What makes an antibody better against the Prp protease of Catonella

The target is the ribosomal processing cysteine protease Prp from Catonella, possibly one domain of it: MIKVVVSVDKNGDYKSIEFSGHALFADYGNDIVCAAVSILALNTLNSIEALCGDEFNAIDNAAKGYLKAEFKGKLSEKADLLMKSLMLGLDGISHEYGKKFITILRQEV
The starting design is an antibody Fv, with heavy chain (HC) and light chain (LC) each numbered sequentially: VH: EVQLVESGGGLVQPGRSLRLSCTTSGFTFSDYDISWFRQAPGKGLEWVGFIVIPKKGSTAEYAAFVKGRFTISRDDSRSIAYLQMTSLKPEDTAVYYCSRDPHLYTSFDYWGQGTLVTVSS VL: DILMTQTPLSLSVTPGQPASISCKSSQSLVDSKGNTHLYWYLQKPGQSPQLLIYEVSKRASGVPERFSGSGSGTDFTLKIRRVEAEDVGVYYCMQDLLLPYTFGQGTKVEIK

Predicted complex (target, then binder):
């Protein structure tokens, strides 16, 4: 099971996103769900850094299938859109495969 | 009529192996995930693991206390799920139940009658 | 792991009287879509568990209307409006939001 925890403030602004799953960000072999989540997460965070210039702290342990990004301030309009796109993709995977594969939690901070 | 029937329980010595069967009828087996649960004598219910439908790859997940020792499998041509238990311990003594749920909706709406596994010297 | 705590652990009820069982989870059982992953099961003496309530408050097929579930977040309640002899057994709450799936300790309901 992949666990995704997205944190937002009371205005709905993204503060962090956390991914965990034992095969996530590692050699997942034929695990299609791990592959899809890994590519979505990494492409989104790389795009925020490279294309939007927004800064974040990354906490990463590929051996444990763990990644957390903590945004340093309010995301730019472009970075906010990329985060919304990421959530749309994760929701789609969750809908197709179900909670036995991926569970998405939303926290207000 | 939806029916699940567990079999294969019995008395075994610690360190030995045992395979339980969950024989099903009255529904399209390949549309349902199968979960195994257990209940030690006089104790509460405990989740053991599940196996998902073939359309989603028949992948399995396990509770930590059985991971590496237990394996869940399914034979959709026979409508049977299995629990292969190895390296059995006295704390594995329990009535074992199988239950079904729809893959996208978990309800555990039908359960078998259970089969007793006793692990003792 | 999500800890599920039931109170009371035992309940003696006069027939026809109400019964109420509490279940508290160690964290919210609500997913990102607003669905709450809380279930109630009854295990009658000598029988396997049977589903009573799913998604906090929805009665499973064939479950009498005297059973009702309520609650939100981390606090949930199962109520039996008028207890009947056939309602004796052990009641369990269960969550399937996160692995491992976990049950409450059970509440034994008996007629006095």
């Amino acid at each position: 099971m992949i666990k995704v925890v997205v944190s937002v403030d009371k205005n709905g602004d993204y503060k962090s996103i956390e991914f965990s799953g034992h095969a996530l960000f590692a050699d997942y072999g034929n695990d299609i769900v791990c592959a899809a989540v890994s590519i979505l997460a990494l492409n989104t965070l790389n795009s925020i850094e490279a294309l939007c210039g927004d800064e974040f702290n990354a906490i990463d342990n590929a051996a444990k299938g763990y990644l957390k990004a903590e945004f340093k301030g309010k995301l730019s309009e472009k970075a906010d859109l990329l985060m919304k796109s990421l959530m749309l993709g994760l929701d789609g995977i969750s809908h197709e495969y179900g909670k036995k594969f991926i569970t998405i939690l939303r926290q207000e901070v | 009529e939806v029916q699940l029937v567990e079999s294969g329980g019995g008395l075994v010595q610690p360190g030995r192996s045992l395979r339980l069967s969950c024989t099903t009828s009255g529904f399209t087996f390949s549309d349902y995930d199968i979960s195994w649960f257990r209940q030690a004598p006089g104790k509460g219910l405990e989740w053991v693991g599940f196996i998902v439908i073939p359309k989603k790859g028949s992948t399995a997940e396990y509770a930590a206390f059985v991971k590496g020792r237990f394996t869940i499998s399914r034979d959709d041509s026979r409508s049977i799920a299995y629990l292969q238990m190895t390296s059995l311990k006295p704390e594995d003594t329990a009535v074992y139940y199988c239950s079904r749920d729809p893959h996208l909706y978990t309800s555990f709406d039908y359960w078998g009658q259970g089969t007793l596994v006793t692990v003792s010297s | 792991d999500i800890l599920m705590t039931q109170t009371p652990l035992s309940l003696s009820v006069t027939p026809g009287q109400p019964a109420s069982i509490s279940c508290k989870s160690s964290q919210s059982l609500v997913d990102s879509k607003g669905n709450t992953h809380l279930y109630w099961y009854l295990q009658k003496p000598g029988q396997s568990p049977q589903l009573l309530i799913y998604e906090v408050s929805k009665r499973a097929s064939g479950v009498p209307e005297r059973f009702s579930g309520s609650g939100s977040g981390t606090d949930f309640t199962l109520k039996i409006r008028r207890v009947e002899a056939e309602d004796v057994g052990v009641y369990y709450c269960m969550q399937d939001l996160l692995l491992p799936y976990t049950f409450g300790q059970g509440t034994k309901v008996e007629i006095k």
The structures and outcomes below are all computed by a structure prediction model, not measured, and real binding may differ.

Step 1. Take the starting design as the best design so far, and make three changes together: HC Lys56→Asn in CDR-H2, HC Leu104→Phe in CDR-H3 and LC Ser32→Arg in CDR-L1. Does the variant retain, exceed or fall short of the binding of the best design so far?

Prediction: It falls far short, and the starting design stays. Before the changes, HC Lys56 forms a salt bridge with target Glu96 and lies against Tyr97 and Phe101. HC Leu104 makes only light contact, around His95 to Gly98. LC Ser32 hydrogen-bonds to the backbone of Ile104 and sits against Ile104 and Leu105. The variant has no trustworthy modelled placement, so its new contacts can't be read. One likely factor is that arginine brings a charge to a spot lined by nonpolar Ile104 and Leu105, but the three changes are not separated.

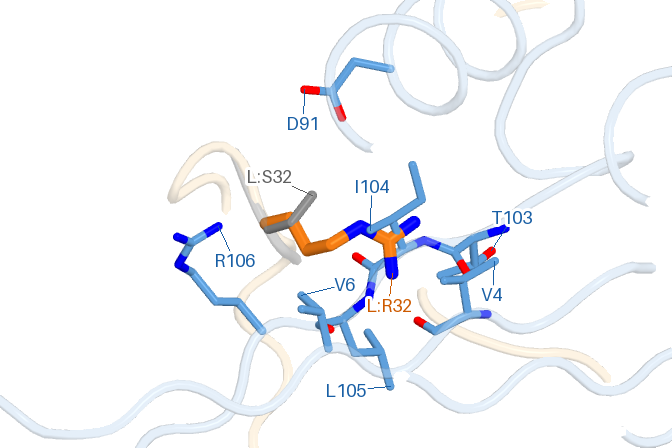
LC Ser32→Arg, with the old side chain in gray, the new one in orange and target residues including Ile104, Leu105 and Arg106 in blue, the variant being laid onto the earlier design's pose. Dashes in these pictures mark polar contacts in a single prediction; the text follows the consensus of the predictions, so the two can differ.

Step 2. Return to the starting design and make HC Tyr105→Asp and HC Ser107→Asn, both in CDR-H3, with LC Ser32→Phe in CDR-L1. How does predicted affinity change?

Prediction: Predicted affinity rises, and this variant becomes the best design so far. The two HC residues have no steady contact with the target before or after. LC Phe32 loses the serine side chain's hydrogen bond to the backbone of Ile104, but the backbone-to-backbone hydrogen bond there remains. Its ring now covers Val6, Met87, Ile104 and Arg106. A large nonpolar side chain probably suits this patch better than a small polar one, though no variant tests it apart from the HC changes.

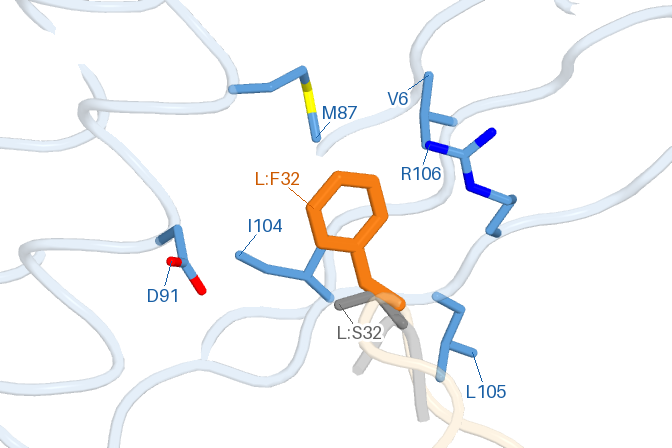
LC Ser32→Phe beside target residues Val6, Met87, Ile104 and Arg106.

Step 3. Now make HC Ser58→Gly in CDR-H2 and LC Lys33→Asp in CDR-L1. Do these changes make the antibody a weaker binder of the target?

Prediction: No, a stronger one, and both changes are kept. HC position 58 has no steady contact with the target in either version. LC Lys33 forms a salt bridge with target Asp91 and a hydrogen bond to His95. LC Asp33 keeps the bond to His95 but places a negative charge near the negative Asp91. LC Phe32 also gains contact with Asp91. The contacts don't explain the gain: swapping an attraction for a likely repulsion would ordinarily be expected to hurt.

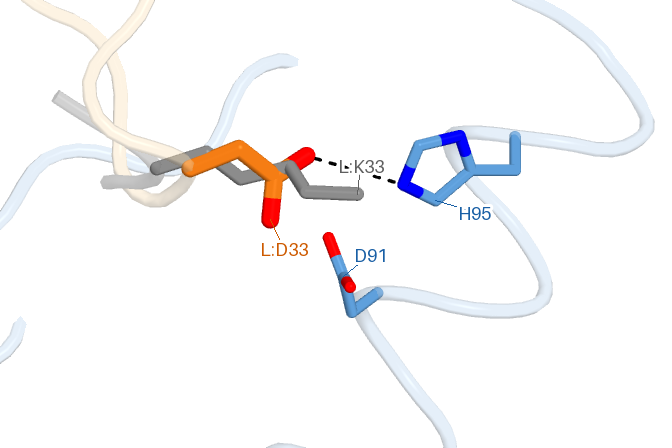
LC Lys33→Asp beside target residues Asp91 and His95.

Step 4. Make a single change in CDR-L3, LC Leu99→Gln. Is binding to the target preserved, improved or reduced?

Prediction: Improved, and the glutamine is carried forward. LC Leu99 rests on target Met1. LC Gln99 still does, and its side chain adds a hydrogen bond to the backbone of Lys100. Nearby, LC Leu98 gains contact with Met1. Since this change stands alone, the gain belongs to it, and the likely reason is that a polar side chain can make a hydrogen bond that leucine cannot.

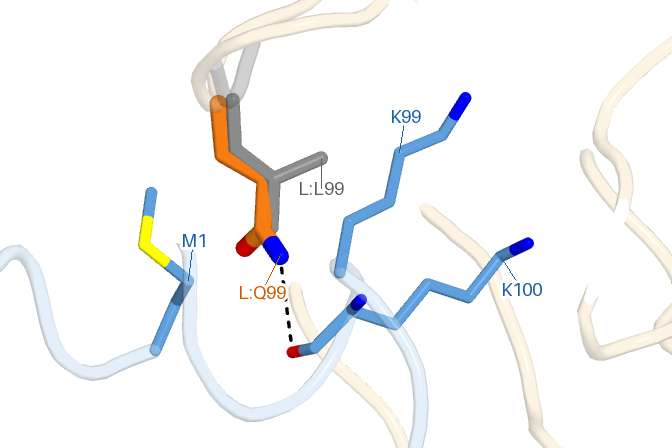
LC Leu99→Gln beside target residues Met1, Lys99 and Lys100.

Step 5. Stay at the same position and make LC Gln99→Phe. How does this alter the way the antibody recognises the target?

Prediction: Recognition worsens, so glutamine stays. LC Phe99 lies against Met1 and Lys100, but the hydrogen bond to the backbone of Lys100 is gone. LC Leu97 also loses its own backbone's hydrogen bond to Thr103. The inference is that extra aromatic surface does not repay the lost polar contact, because phenylalanine's side chain cannot hydrogen-bond as glutamine's does.

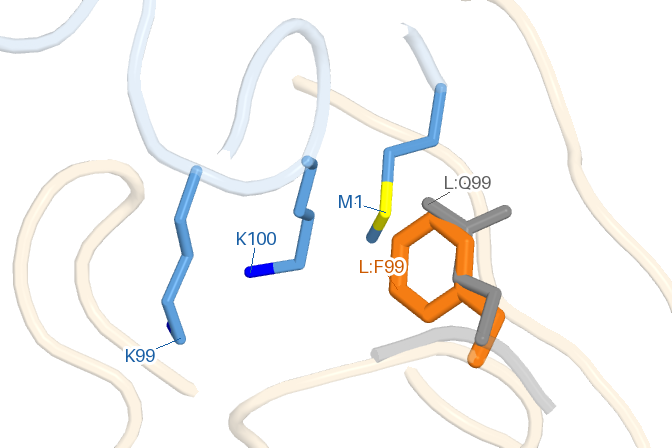
LC Gln99→Phe beside target residues Met1, Lys99 and Lys100.

Step 6. Make HC Asp101→Asn in CDR-H3, LC Asp33→Thr in CDR-L1 and LC Asp96→Gly in CDR-L3. Does the variant retain, exceed or fall short of the binding of the best design so far?

Prediction: It falls far short, and none of the three is kept. HC Asp101 has a salt bridge with target Lys100, while HC Asn101 touches that lysine only lightly. LC Thr33 loses the hydrogen bond to His95. LC Asp96 has a salt bridge with Lys99, while LC Gly96 keeps only a backbone hydrogen bond to it. A likely reason is the loss of negative charge facing two lysines, but the shares of the three changes are unknown.

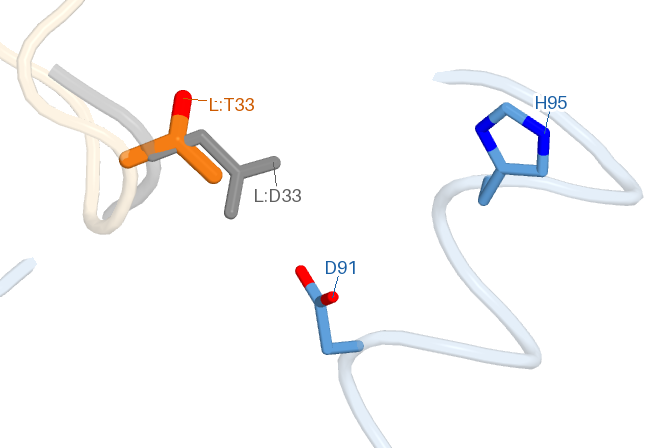
LC Asp33→Thr beside target residues Asp91 and His95.

Step 7. Make HC Phe50→Met and HC Val52→Pro, both in CDR-H2, with LC Asp33→Glu in CDR-L1. How does predicted affinity change?

Prediction: Predicted affinity falls sharply, and the best design so far is unchanged. In that design, HC Phe50 lies against target Lys100, HC Val52 against Lys100 and Phe101, and LC Asp33 hydrogen-bonds to His95. The model does not place the variant reliably. Methionine lacks the aromatic ring that phenylalanine sets against the lysine, which may contribute, but the changes can't be told apart.

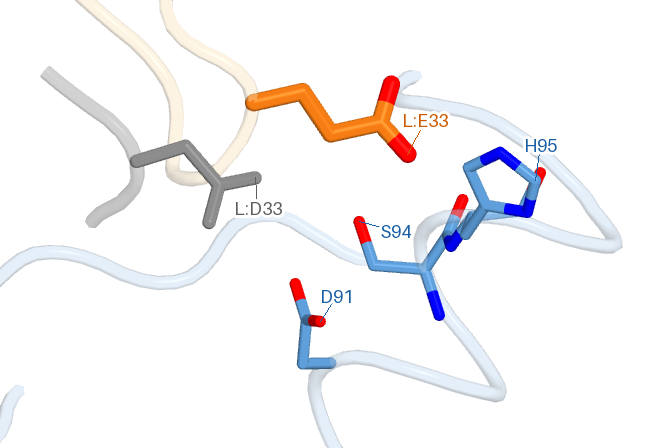
LC Asp33→Glu beside target residues Asp91, Ser94 and His95.

Step 8. Make HC Asp101→Ala in CDR-H3 with LC Leu97→Trp and LC Leu98→Tyr in CDR-L3. Is the result a weaker binder of the target?

Prediction: Yes, much weaker, and all three changes are dropped. HC Asp101 pairs with target Lys100. LC Leu97 sits against Thr103 and Leu105, and LC Leu98 against Met1, Lys3 and Thr103. The variant's position is too uncertain to show what replaces these contacts. Alanine has no polar group to offer Lys100, a probable part of the loss, though the larger LC side chains may matter as much.

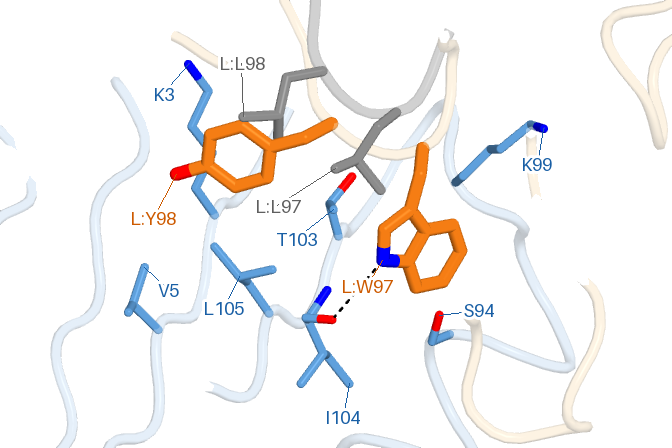
LC Leu97→Trp and LC Leu98→Tyr beside target residues including Lys3, Thr103 and Leu105.

Step 9. Make one change in CDR-H3, HC Asp101→Trp. Is binding to the target preserved, improved or reduced?

Prediction: Greatly reduced, and aspartate stays. The salt bridge between HC Asp101 and target Lys100 disappears, and HC Trp101 lies against the lysine instead. This change is alone, so the loss is its own. It seems that bulky aromatic contact cannot stand in for a compact polar partner here.

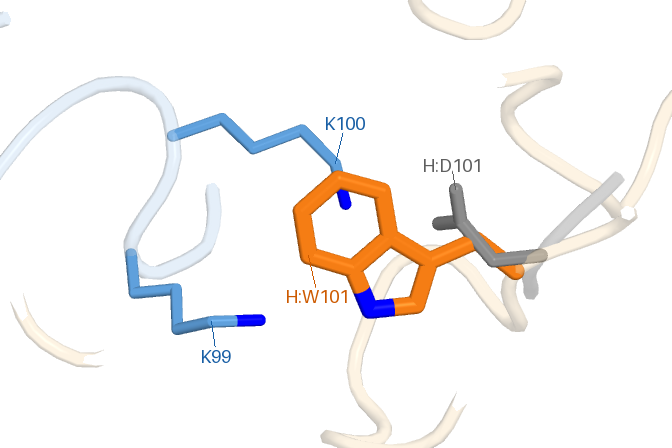
HC Asp101→Trp beside target residues Lys99 and Lys100.

Step 10. Make HC Phe50→Gln in CDR-H2, HC Thr106→Asp in CDR-H3 and LC Phe32→Leu in CDR-L1. How do they alter the way the antibody recognises the target?

Prediction: Recognition worsens greatly, and the three are set aside. HC Phe50 lies against target Lys100. HC Thr106 hydrogen-bonds to Lys100 and rests on Lys99. LC Phe32 covers Val6, Met87, Asp91, Ile104 and Arg106. No dependable pose shows the new contacts. Leucine is smaller than phenylalanine and probably covers less of that patch, but the result belongs to the group.

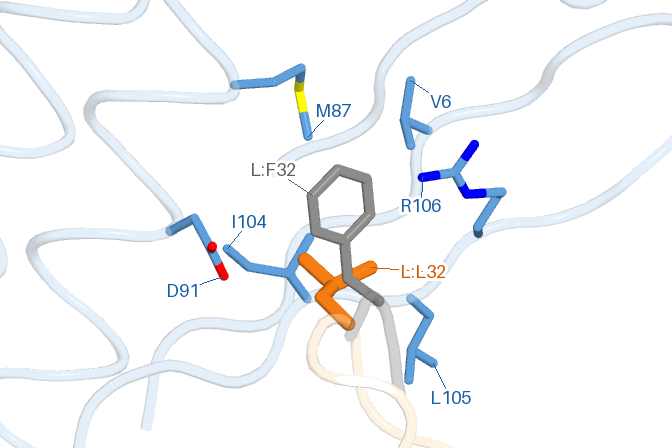
LC Phe32→Leu beside target residues including Val6, Met87 and Ile104, laid onto the earlier design's pose.

Step 11. Make HC Phe50→Gly and HC Thr59→Ser, both in CDR-H2, with LC Leu97→Ser in CDR-L3. Does the variant retain, exceed or fall short of the binding of the best design so far?

Prediction: It falls far short, and the best design so far stands. HC Phe50 lies against target Lys100, and LC Leu97 against Thr103 and Leu105, while HC Thr59 only grazes Phe101. The variant's pose is again unreliable. Glycine and serine remove most of the side-chain bulk at two contact points, a likely cause that the combined test cannot confirm.

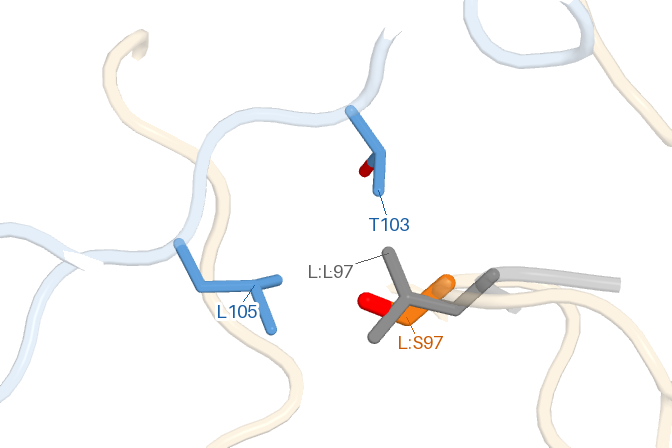
LC Leu97→Ser beside target residues Thr103 and Leu105.

Step 12. Make one change in CDR-L3, LC Leu98→Pro. How does predicted affinity change?

Prediction: Predicted affinity falls steeply, and leucine stays. LC Leu98 rests on target Met1, Lys3 and Thr103, whereas LC Pro98 has no steady contact. Its neighbours shift too: LC Leu97 loses its backbone hydrogen bond to Thr103, and LC Asp96 trades its packing against Lys99 for a backbone hydrogen bond. The loss follows from this one change, probably because the smaller proline leaves leucine's nonpolar contacts unfilled.

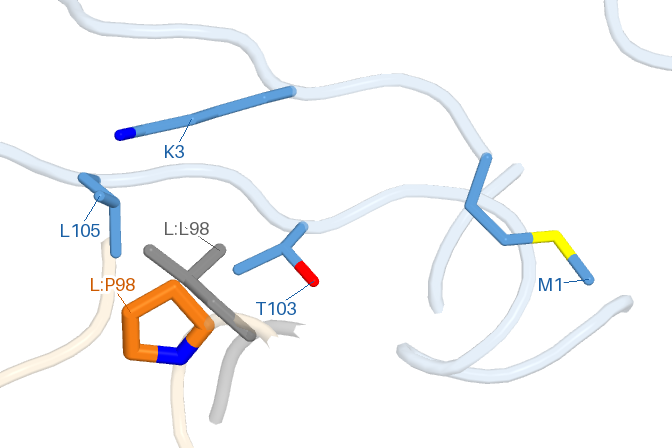
LC Leu98→Pro beside target residues Met1, Lys3, Thr103 and Leu105.

Step 13. Make HC Asp101→Tyr and HC Thr106→Asp, both in CDR-H3, with LC Gln99→His in CDR-L3. Do they make the antibody a weaker binder of the target?

Prediction: Yes, far weaker, and none is adopted. All three original residues meet target Lys100: HC Asp101 by a salt bridge, HC Thr106 by a hydrogen bond, and LC Gln99 by a hydrogen bond to its backbone. The replacements have no clear modelled position, so the contacts cannot say which change does the harm.

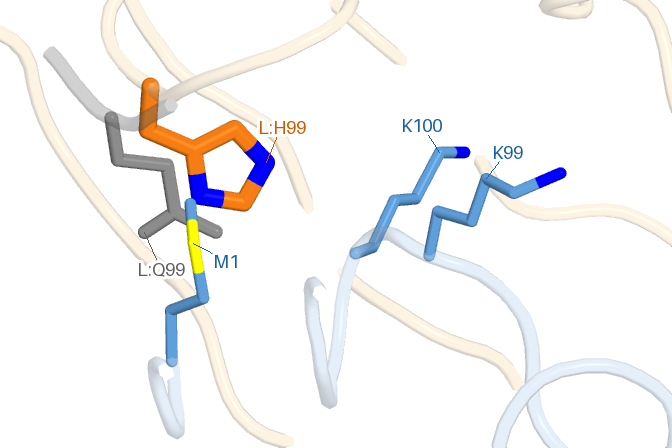
LC Gln99→His beside target residues Met1, Lys99 and Lys100.

Step 14. Make HC Asp101→Asn in CDR-H3, this time alone. Is binding to the target preserved, improved or reduced?

Prediction: Preserved, at about the same level, so the best design so far keeps its aspartate. HC Asn101 replaces the salt bridge with a hydrogen bond to target Lys100, while LC Asp96 loses its packing against Lys99. Asparagine is close to aspartate in size and still polar, which probably explains why it is tolerated.

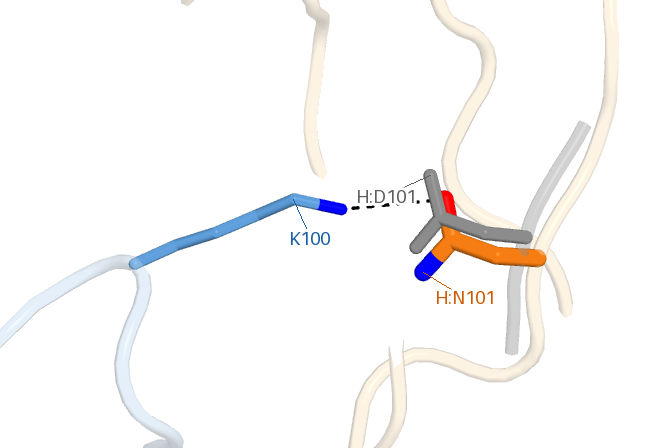
HC Asp101→Asn beside target residue Lys100.

The overall best is therefore the design from step 4, predicted to be far better than the start. It carries HC Gly58, Asp105 and Asn107, and LC Phe32, Asp33 and Gln99: VH: EVQLVESGGGLVQPGRSLRLSCTTSGFTFSDYDISWFRQAPGKGLEWVGFIVIPKKGGTAEYAAFVKGRFTISRDDSRSIAYLQMTSLKPEDTAVYYCSRDPHLDTNFDYWGQGTLVTVSS VL: DILMTQTPLSLSVTPGQPASISCKSSQSLVDFDGNTHLYWYLQKPGQSPQLLIYEVSKRASGVPERFSGSGSGTDFTLKIRRVEAEDVGVYYCMQDLLQPYTFGQGTKVEIK

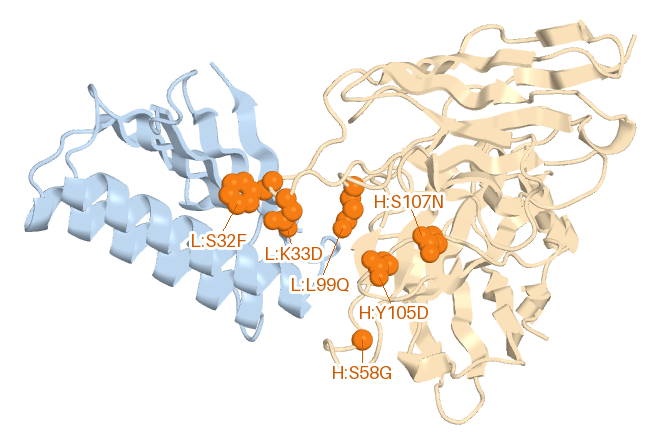
The whole final complex, with the target in pale blue, the binder in pale orange and the side chains that differ from the start as orange spheres.

What does this target want from a binder? The predictions favor polar or negative partners for its Lys99 and Lys100. At HC 101, aspartate and asparagine serve about equally when changed alone, while tryptophan does badly; alanine and tyrosine appear only in failed groups. HC Asp33 and LC Asp96 also pair with these lysines, though HC Asp33 is never varied and LC Asp96 only within a group. HC Phe50 adds an aromatic face against Lys100, and every group that replaces it fares far worse.

Around Val6, Met87 and Ile104, a large aromatic side chain at LC 32 looks favorable, with the doubt that it is never tested alone. Near Met1, Lys3 and Thr103, keep LC Leu98, and avoid proline there. LC Leu97 is best left in place too, on weaker, grouped evidence. At LC 99, choose glutamine, which outranks both leucine and phenylalanine in single changes. At LC 33, aspartate is favored, for reasons the contacts leave open. HC Lys56, which pairs with Glu96, is also worth keeping, though its only replacement comes in a group.